Mutating a minibinder against a PqqD family protein from Armatimonadota

The binder covers an exposed strand edge on the target, a PqqD family protein from Armatimonadota, together with the surfaces on either side: a largely nonpolar sheet face, and a hydrophobic patch between helices with an acidic rim. All structures and outcomes here are computed, so they are presumably reasonable estimates but not measurements.

Target sequence: MRTKSGFVLREVGEGTVLVPTGERVVDMNGMVILNDTAKFIWERLDGSRSAQSIAAELEETFEVTTDQASEDVTDFLAELERLGMLETEDAAD

Starting binder sequence: SPMDYPEYPGGPQLIFVVYEGLSEKALDRLLKVGIRLNRKLDRIARAARAAGLKPKEDPEVQKKFEAAREAARKEVEKILEEDAAQ

Here is the predicted structure of the unmutated complex.
Amino acid sequence: MRTKSGFVLREVGEGTVLVPTGERVVDMNGMVILNDTAKFIWERLDGSRSAQSIAAELEETFEVTTDQASEDVTDFLAELERLGMLETEDAAD
Amino acid sequence: SPMDYPEYPGGPQLIFVVYEGLSEKALDRLLKVGIRLNRKLDRIARAARAAGLKPKEDPEVQKKFEAAREAARKEVEKILEEDAAQ
Repeated sequence: MRTKSGFVLREVGEGTVLVPTGERVVDMNGMVILNDTAKFIWERLDGSRSAQSIAAELEETFEVTTDQASEDVTDFLAELERLGMLETEDAAD
Repeated sequence: SPMDYPEYPGGPQLIFVVYEGLSEKALDRLLKVGIRLNRKLDRIARAARAAGLKPKEDPEVQKKFEAAREAARKEVEKILEEDAAQ
């Protein structure tokens, strides 16, 4: 799974922001603020990892149960899809 | 690392901040509100898990989330009103 291109991560004070660039500026009328866990997941949505793989990396990095990590990744991906921030499977060719 | 795992901050959170012809100052203020809200949601979720609750399923935790979001919404409304009055 992978995120759409045209987002740049910026550190703003003690937080992290996804800033749309290029055509994303036209498509999205805004930007997204991420907490540390959301940033962790976002950075791993590069087309090389399944949701299960990302959840395993979460569990290896944080004190979190397998079930909680899996649920959190699934819920976050659903939110990204709702916001139109994930690539469709057909776009990968 | 296997030696020292950081505490889980309460799950992934995101806040979408919509542009509406905002000044740079107003946008900066909105981003700061959003960052503070994310931290508050993380604290609420972490406290709930420390108490053995599942934040997504517990009605009292959900009420705390909604209260935090509403307070932030009021701050946003004030920022937007002030920006429009320039």

The 86-residue binder pairs its first strand and the adjoining loops with target residues N29 to N35. Its first helix lies across the sheet face, while its R49 and K56 reach the acidic rim. Each round mutates the incumbent, the best design so far.

1. The binder changes from P to K at position 12 and I to V at position 15. P12 nestles among target T37, A38, I41, D72 and F76, and I15 pairs its backbone with target I33. One would expect the variant to bind more weakly than the incumbent. No reliable pose emerges; a charge probably suits the proline's largely nonpolar site poorly, although neither mutation is tested alone.

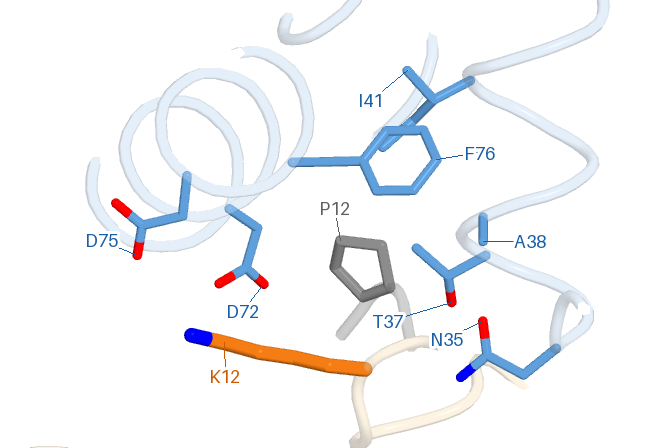
P to K at position 12, overlaid on the earlier pose, with the old side chain gray, the new orange, and target residues including I41 and F76 blue. Here and below, any dashes link polar atoms that lie close in one sampled model; a bond that most other predictions lack is treated as absent in the text.

2. The mutations are Q to P at position 13 and K to A at position 56, both in loops. Q13 makes backbone hydrogen bonds with target N35, and K56 forms salt bridges with target D72 and D75. The complex is predicted to form less readily. Its geometry is uncertain, and either proline's missing amide hydrogen or the lost charge could be responsible.

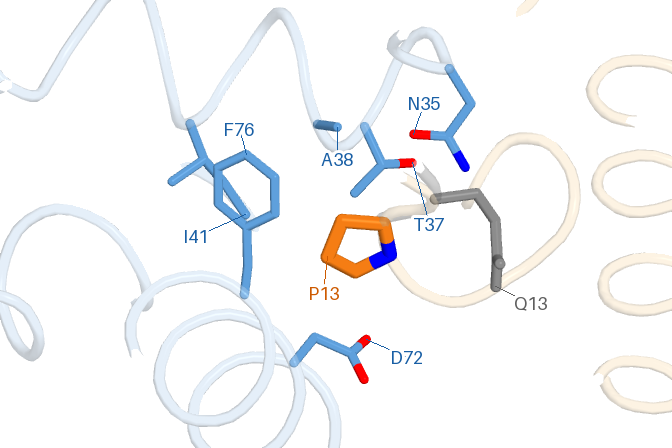
Q to P at position 13, near target N35 and T37.

3. I to V at position 35 shortens a first-helix residue resting on target V12 and G15. The mutation appears roughly inconsequential for predicted binding, and the incumbent stays. Valine touches only G15, suggesting that the V12 contact contributes little here.

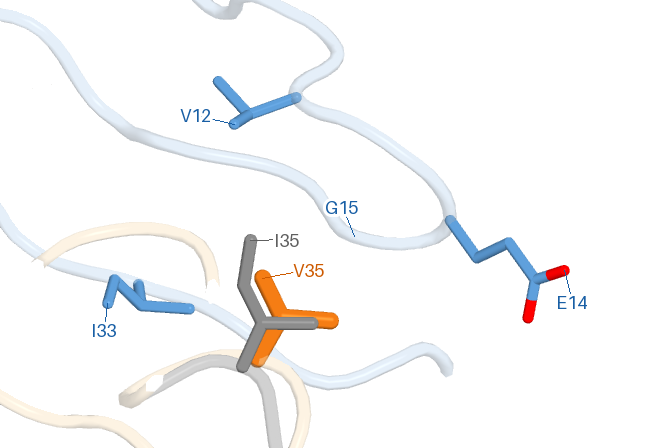
I to V at position 35, near target V12 and G15.

4. This round combines E to I at position 20 with L to R at position 31. Loop residue E20 grazes target N29, while helical L31 lies against target V17, M31 and I33. According to the prediction, the variant binds worse than the incumbent. It cannot be placed reliably; burying arginine on a nonpolar face is a plausible cause, though position 20 may contribute.

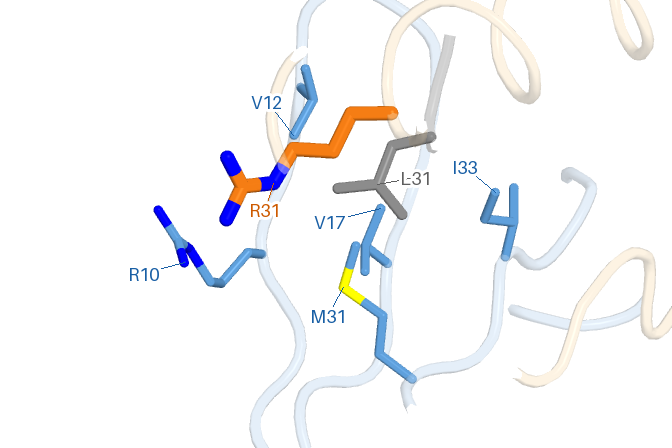
L to R at position 31, near target V17, M31 and I33.

5. L to F at position 31 and K to N at position 56 alter that same leucine and the lysine paired with target D72 and D75. The computed outcome against the incumbent is a loss. With no dependable pose, crowding by the ring and removal of the salt bridges both remain possible explanations.

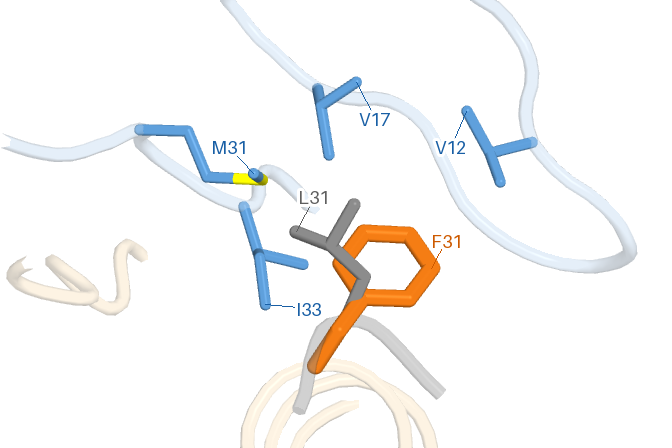
L to F at position 31, near target V17, M31 and I33.

6. V to H at position 18 replaces a strand residue that leans on target N29. One would expect this variant to bind far more tightly, and it becomes the incumbent. Histidine only brushes target M28, N29 and G30. Elsewhere, binder I15 gains packing against target I33 and K56 gains a salt bridge to target E71, while binder Y5 and P6 lose contacts with target E60, F62 and E63. The local contacts do not explain so large a gain, which may reflect a wider resettling.

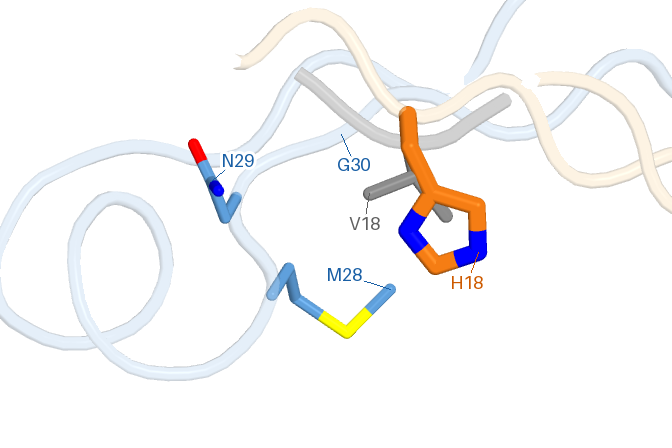
V to H at position 18, near target M28, N29 and G30.

7. Q to G at position 13 removes a side chain lying on target N35, and K to S at position 56 removes the partner of target E71, D72 and D75. The modelled complex forms less readily. Glycine keeps the backbone bonds, but serine has no lasting contact, and binder N38 and D42 release target N35. Losses at either site could matter.

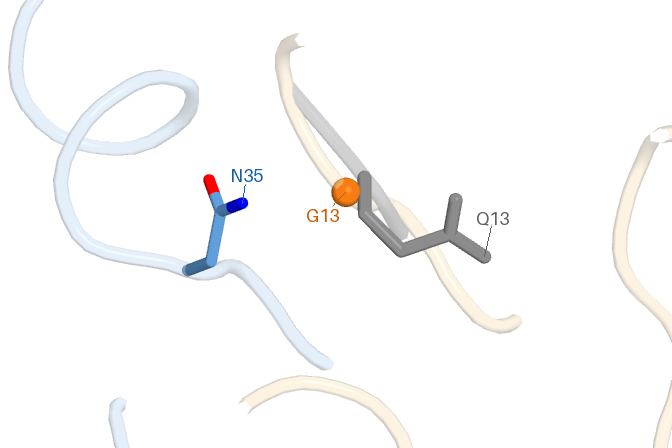
Q to G at position 13, beside target N35.

8. The strand changes from L to F at position 14 and V to L at position 17. L14 contacts target V32, L34 and F76; V17 pairs with target M31 and touches I33. Together the mutations appear detrimental to predicted binding. Phenylalanine additionally reaches target E79, L80 and L83, leucine shifts its packing to M31, and binder K56 loses target D72. The larger residues may displace the binder despite touching more surface.

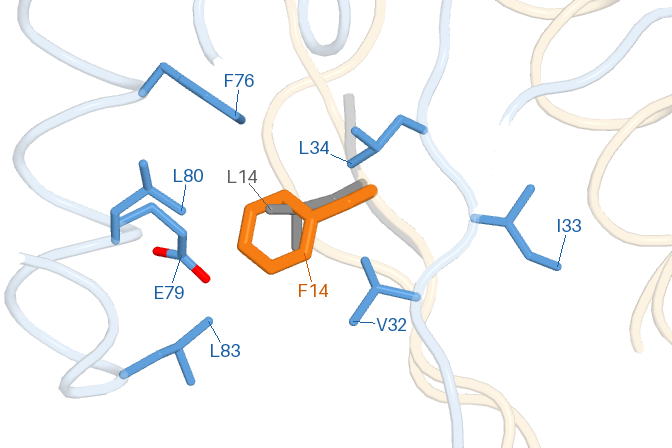
L to F at position 14, near target V32, L34, F76 and L83.

9. I to M at position 35 puts a flexible, unbranched side chain where isoleucine meets target V12 and G15. According to the prediction, the variant binds far worse than the incumbent. Methionine keeps those partners, but binder Y8 settles onto target T37, F62 and V64, while packing on target I33, E14 and E71 by binder I15, R39 and K56 disappears. The cost may lie in these distant shifts.

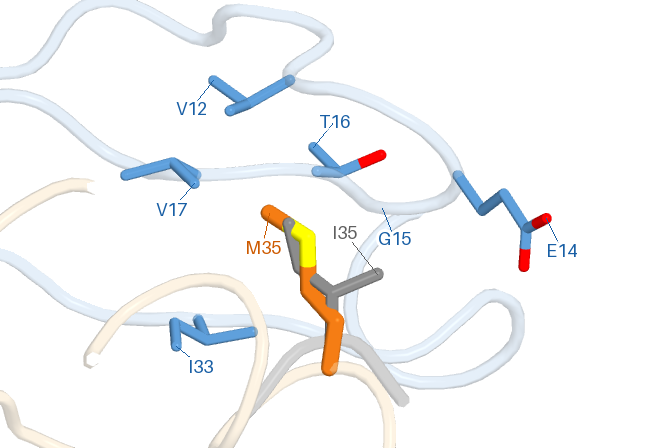
I to M at position 35, near target V12, G15 and I33.

10. Y to K at position 8 accompanies I to M at position 35. In the incumbent, loop residue Y8 only skims target N35, and binder I35 meets target V12 and G15. The predicted outcome is a gain, and both mutations are carried forward. Methionine retains the local packing, lysine lies marginally against target D75, and binder K56 loses target E71. Comparison with round 9 credits the lysine in this background, perhaps because it complements the acidic rim or removes the tyrosine's alternative packing.

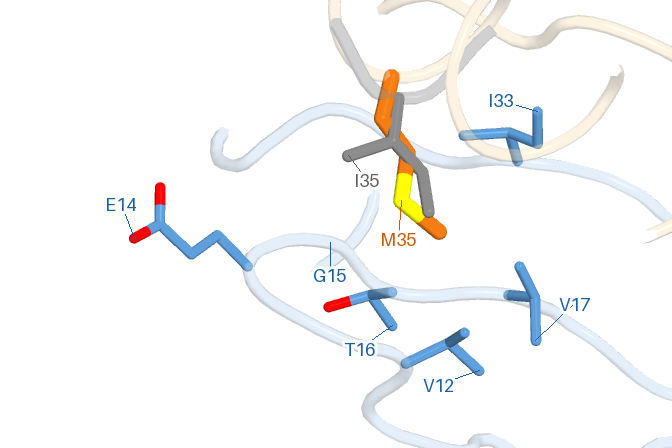
I to M at position 35 in the double mutant, near target V12 and G15.

11. I to E at position 15 alters a strand residue that meets target I33 through both backbone and side chain. One would expect far weaker binding than the incumbent's. No trustworthy pose is found, plausibly because a carboxylate beside I33 unsettles the central strand pairing.

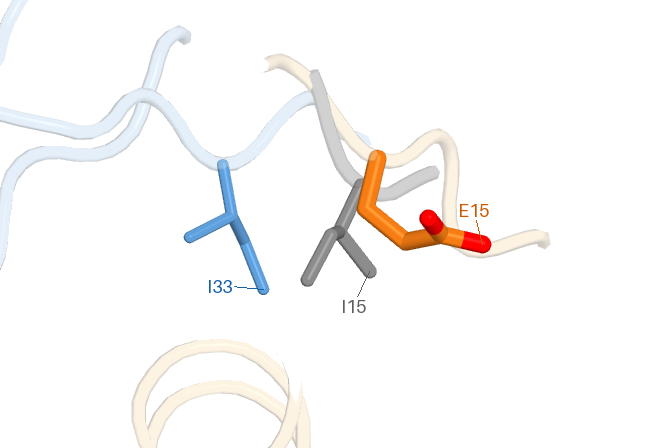
I to E at position 15, beside target I33.

12. E to P at position 20 changes a loop residue in glancing contact with target N29. The complex is predicted to form far less readily. Proline has no persistent partner, binder K8 gains a salt bridge to target D75, and binder D42 loses packing on target N35. These contacts hardly explain the effect; proline may distort the loop following the strand.

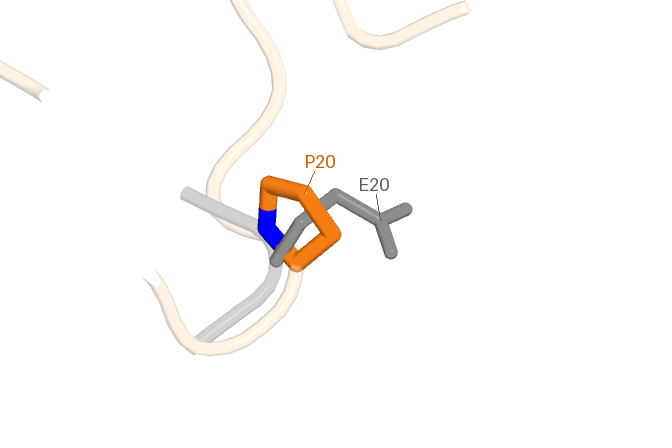
E to P at position 20, with no target residue near enough to draw.

13. F to N at position 16 replaces a strand residue covering target M28 and V32. The mutation appears detrimental to modelled binding. Asparagine scarcely reaches target M31, V32 and L83, and binder Y19 loses its backbone bond and packing with target N29. New polar contacts from binder K8 and E20 seemingly cannot replace the hydrophobic cover.

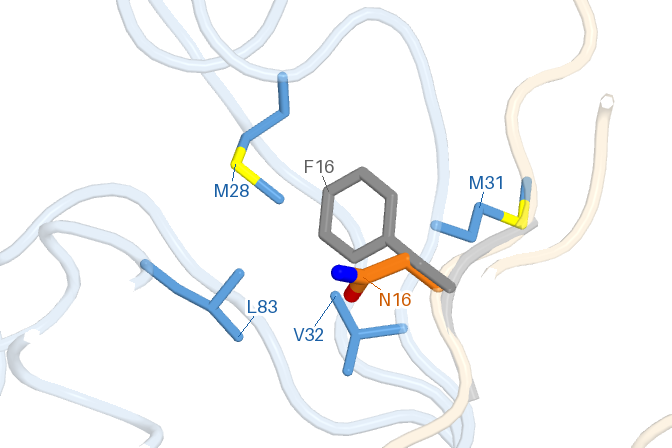
F to N at position 16, near target M28 and V32.

14. The first helix changes from N to L at position 38 and R to N at position 49, which touch target N35 and Q68 respectively. The prediction has this variant binding worse than the incumbent. Leucine spreads over target I33, L34 and N35, asparagine disengages, and binder L14 trades target L34 for E79 and L83. Either the lost arginine or the shifted strand could outweigh the added packing.

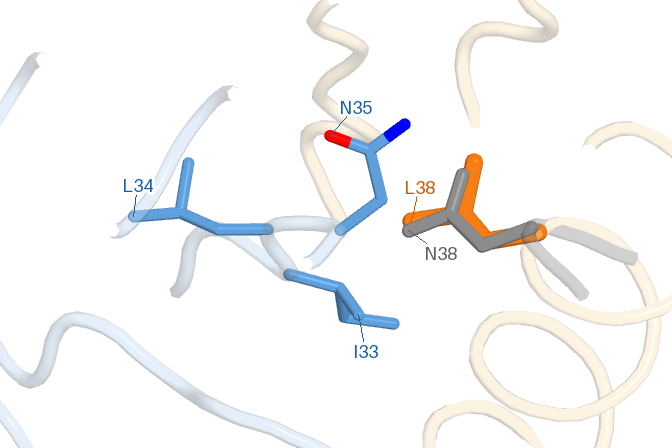
N to L at position 38, near target I33, L34 and N35.

15. R to Q at position 49 changes only the arginine resting on target Q68. The computed outcome against the incumbent is a loss. Glutamine holds no stable contact, suggesting that arginine's reach or charge is useful near the acidic rim, consistent with round 14.

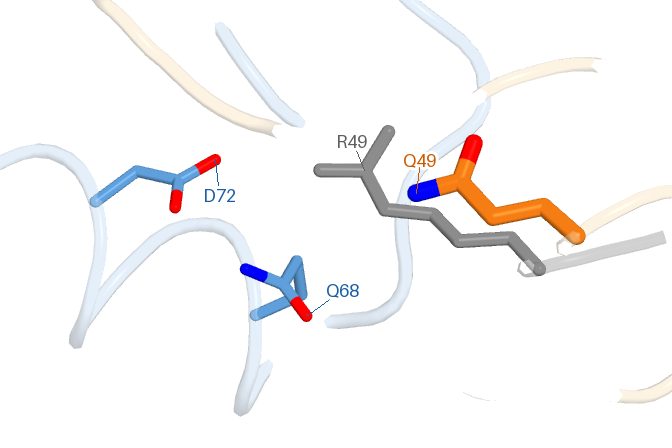
R to Q at position 49, near target Q68 and D72.

16. The mutations are K to A at position 8 and G to L at position 11. K8 grazes target D75, and the G11 backbone hydrogen-bonds to target N35 and T37. One would expect this variant to bind far more weakly. Alanine makes no lasting contact, leucine exchanges the T37 hydrogen bond for packing, and binder I15 loses its packing on target I33. The loop may need glycine's conformational freedom, although the lost charge cannot be excluded.

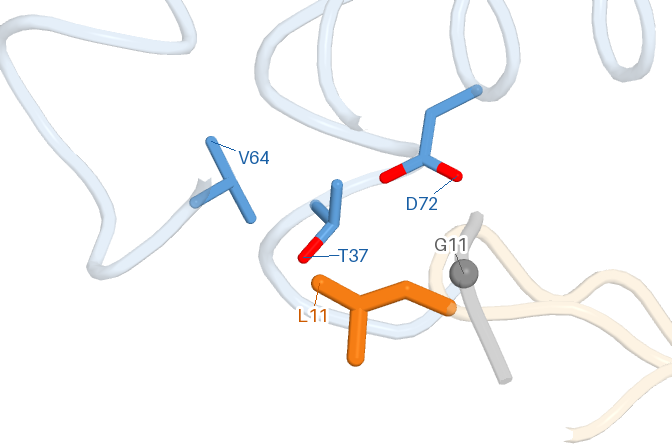
G to L at position 11, near target T37, V64 and D72.

17. L to E at position 31 replaces the helix residue now lying on target M31 and I33. The mutation appears strongly detrimental to predicted binding. The binder has no well-defined placement, probably because this nonpolar face cannot compensate a charge for losing its water, as round 4 also suggests.

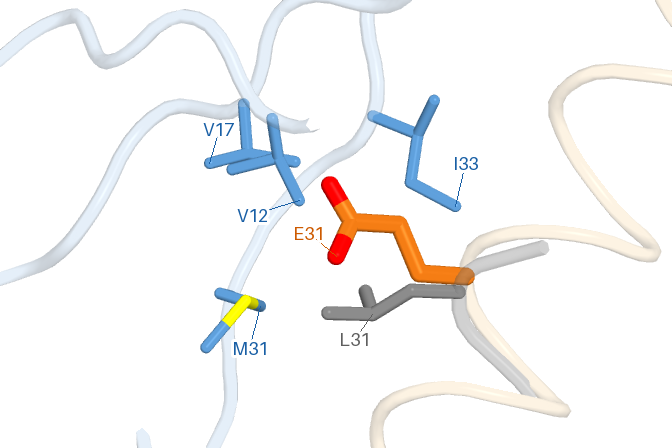
L to E at position 31, overlaid on the earlier pose near target V17, M31 and I33.

18. G to D at position 11 comes with D to N at position 42. G11 bonds to target N35 and T37, while helical D42 hydrogen-bonds to and rests against N35. The complex is expected to form far less readily. Its arrangement is unresolved; either mutation could disturb the polar network around target N35.

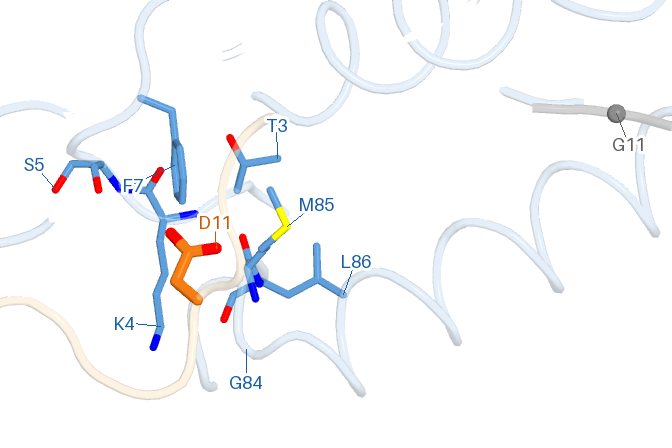
G to D at position 11, overlaid on the earlier pose, with target residues including K4, F7 and M85.

The best design is the incumbent from round 10, carrying Y to K at position 8, V to H at position 18 and I to M at position 35. It is predicted to bind far better than the start, with a confidently modelled interface.

Final binder sequence: SPMDYPEKPGGPQLIFVHYEGLSEKALDRLLKVGMRLNRKLDRIARAARAAGLKPKEDPEVQKKFEAAREAARKEVEKILEEDAAQ

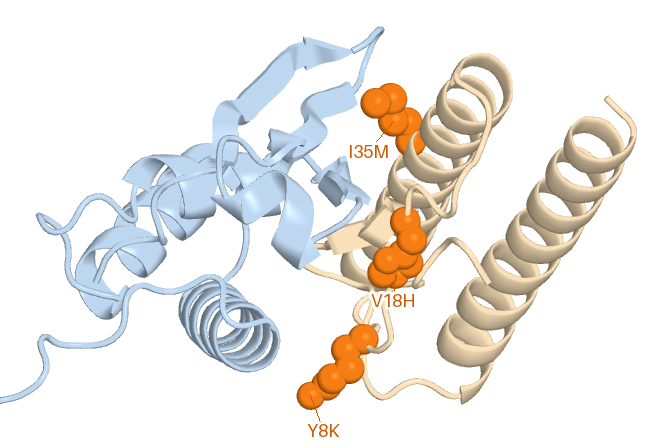
The final complex, with the target pale blue, the binder pale orange and side chains that differ from the start as orange spheres.

The predictions favor a binder whose backbone at positions 13, 15, 17 and 19 pairs with the target's strand edge, supported by nonpolar P12, L14, I15, F16, V17 and L31. Binder G11, Q13, N38 and D42 surround target N35, while basic residues at positions 8, 49 and 56 suit the acidic rim. Histidine is strongly preferred to valine at position 18, and methionine at position 35 fares well only alongside K8.

The clearest things to avoid in the binder are glutamate at position 15 or 31, asparagine at 16, proline at 20 and a shorter, neutral residue at 49. Paired mutations also argue, less decisively, against replacing G11, P12, Q13 or K56, or enlarging L14, V17 or L31. On this target, added contact alone does not ensure better predicted binding.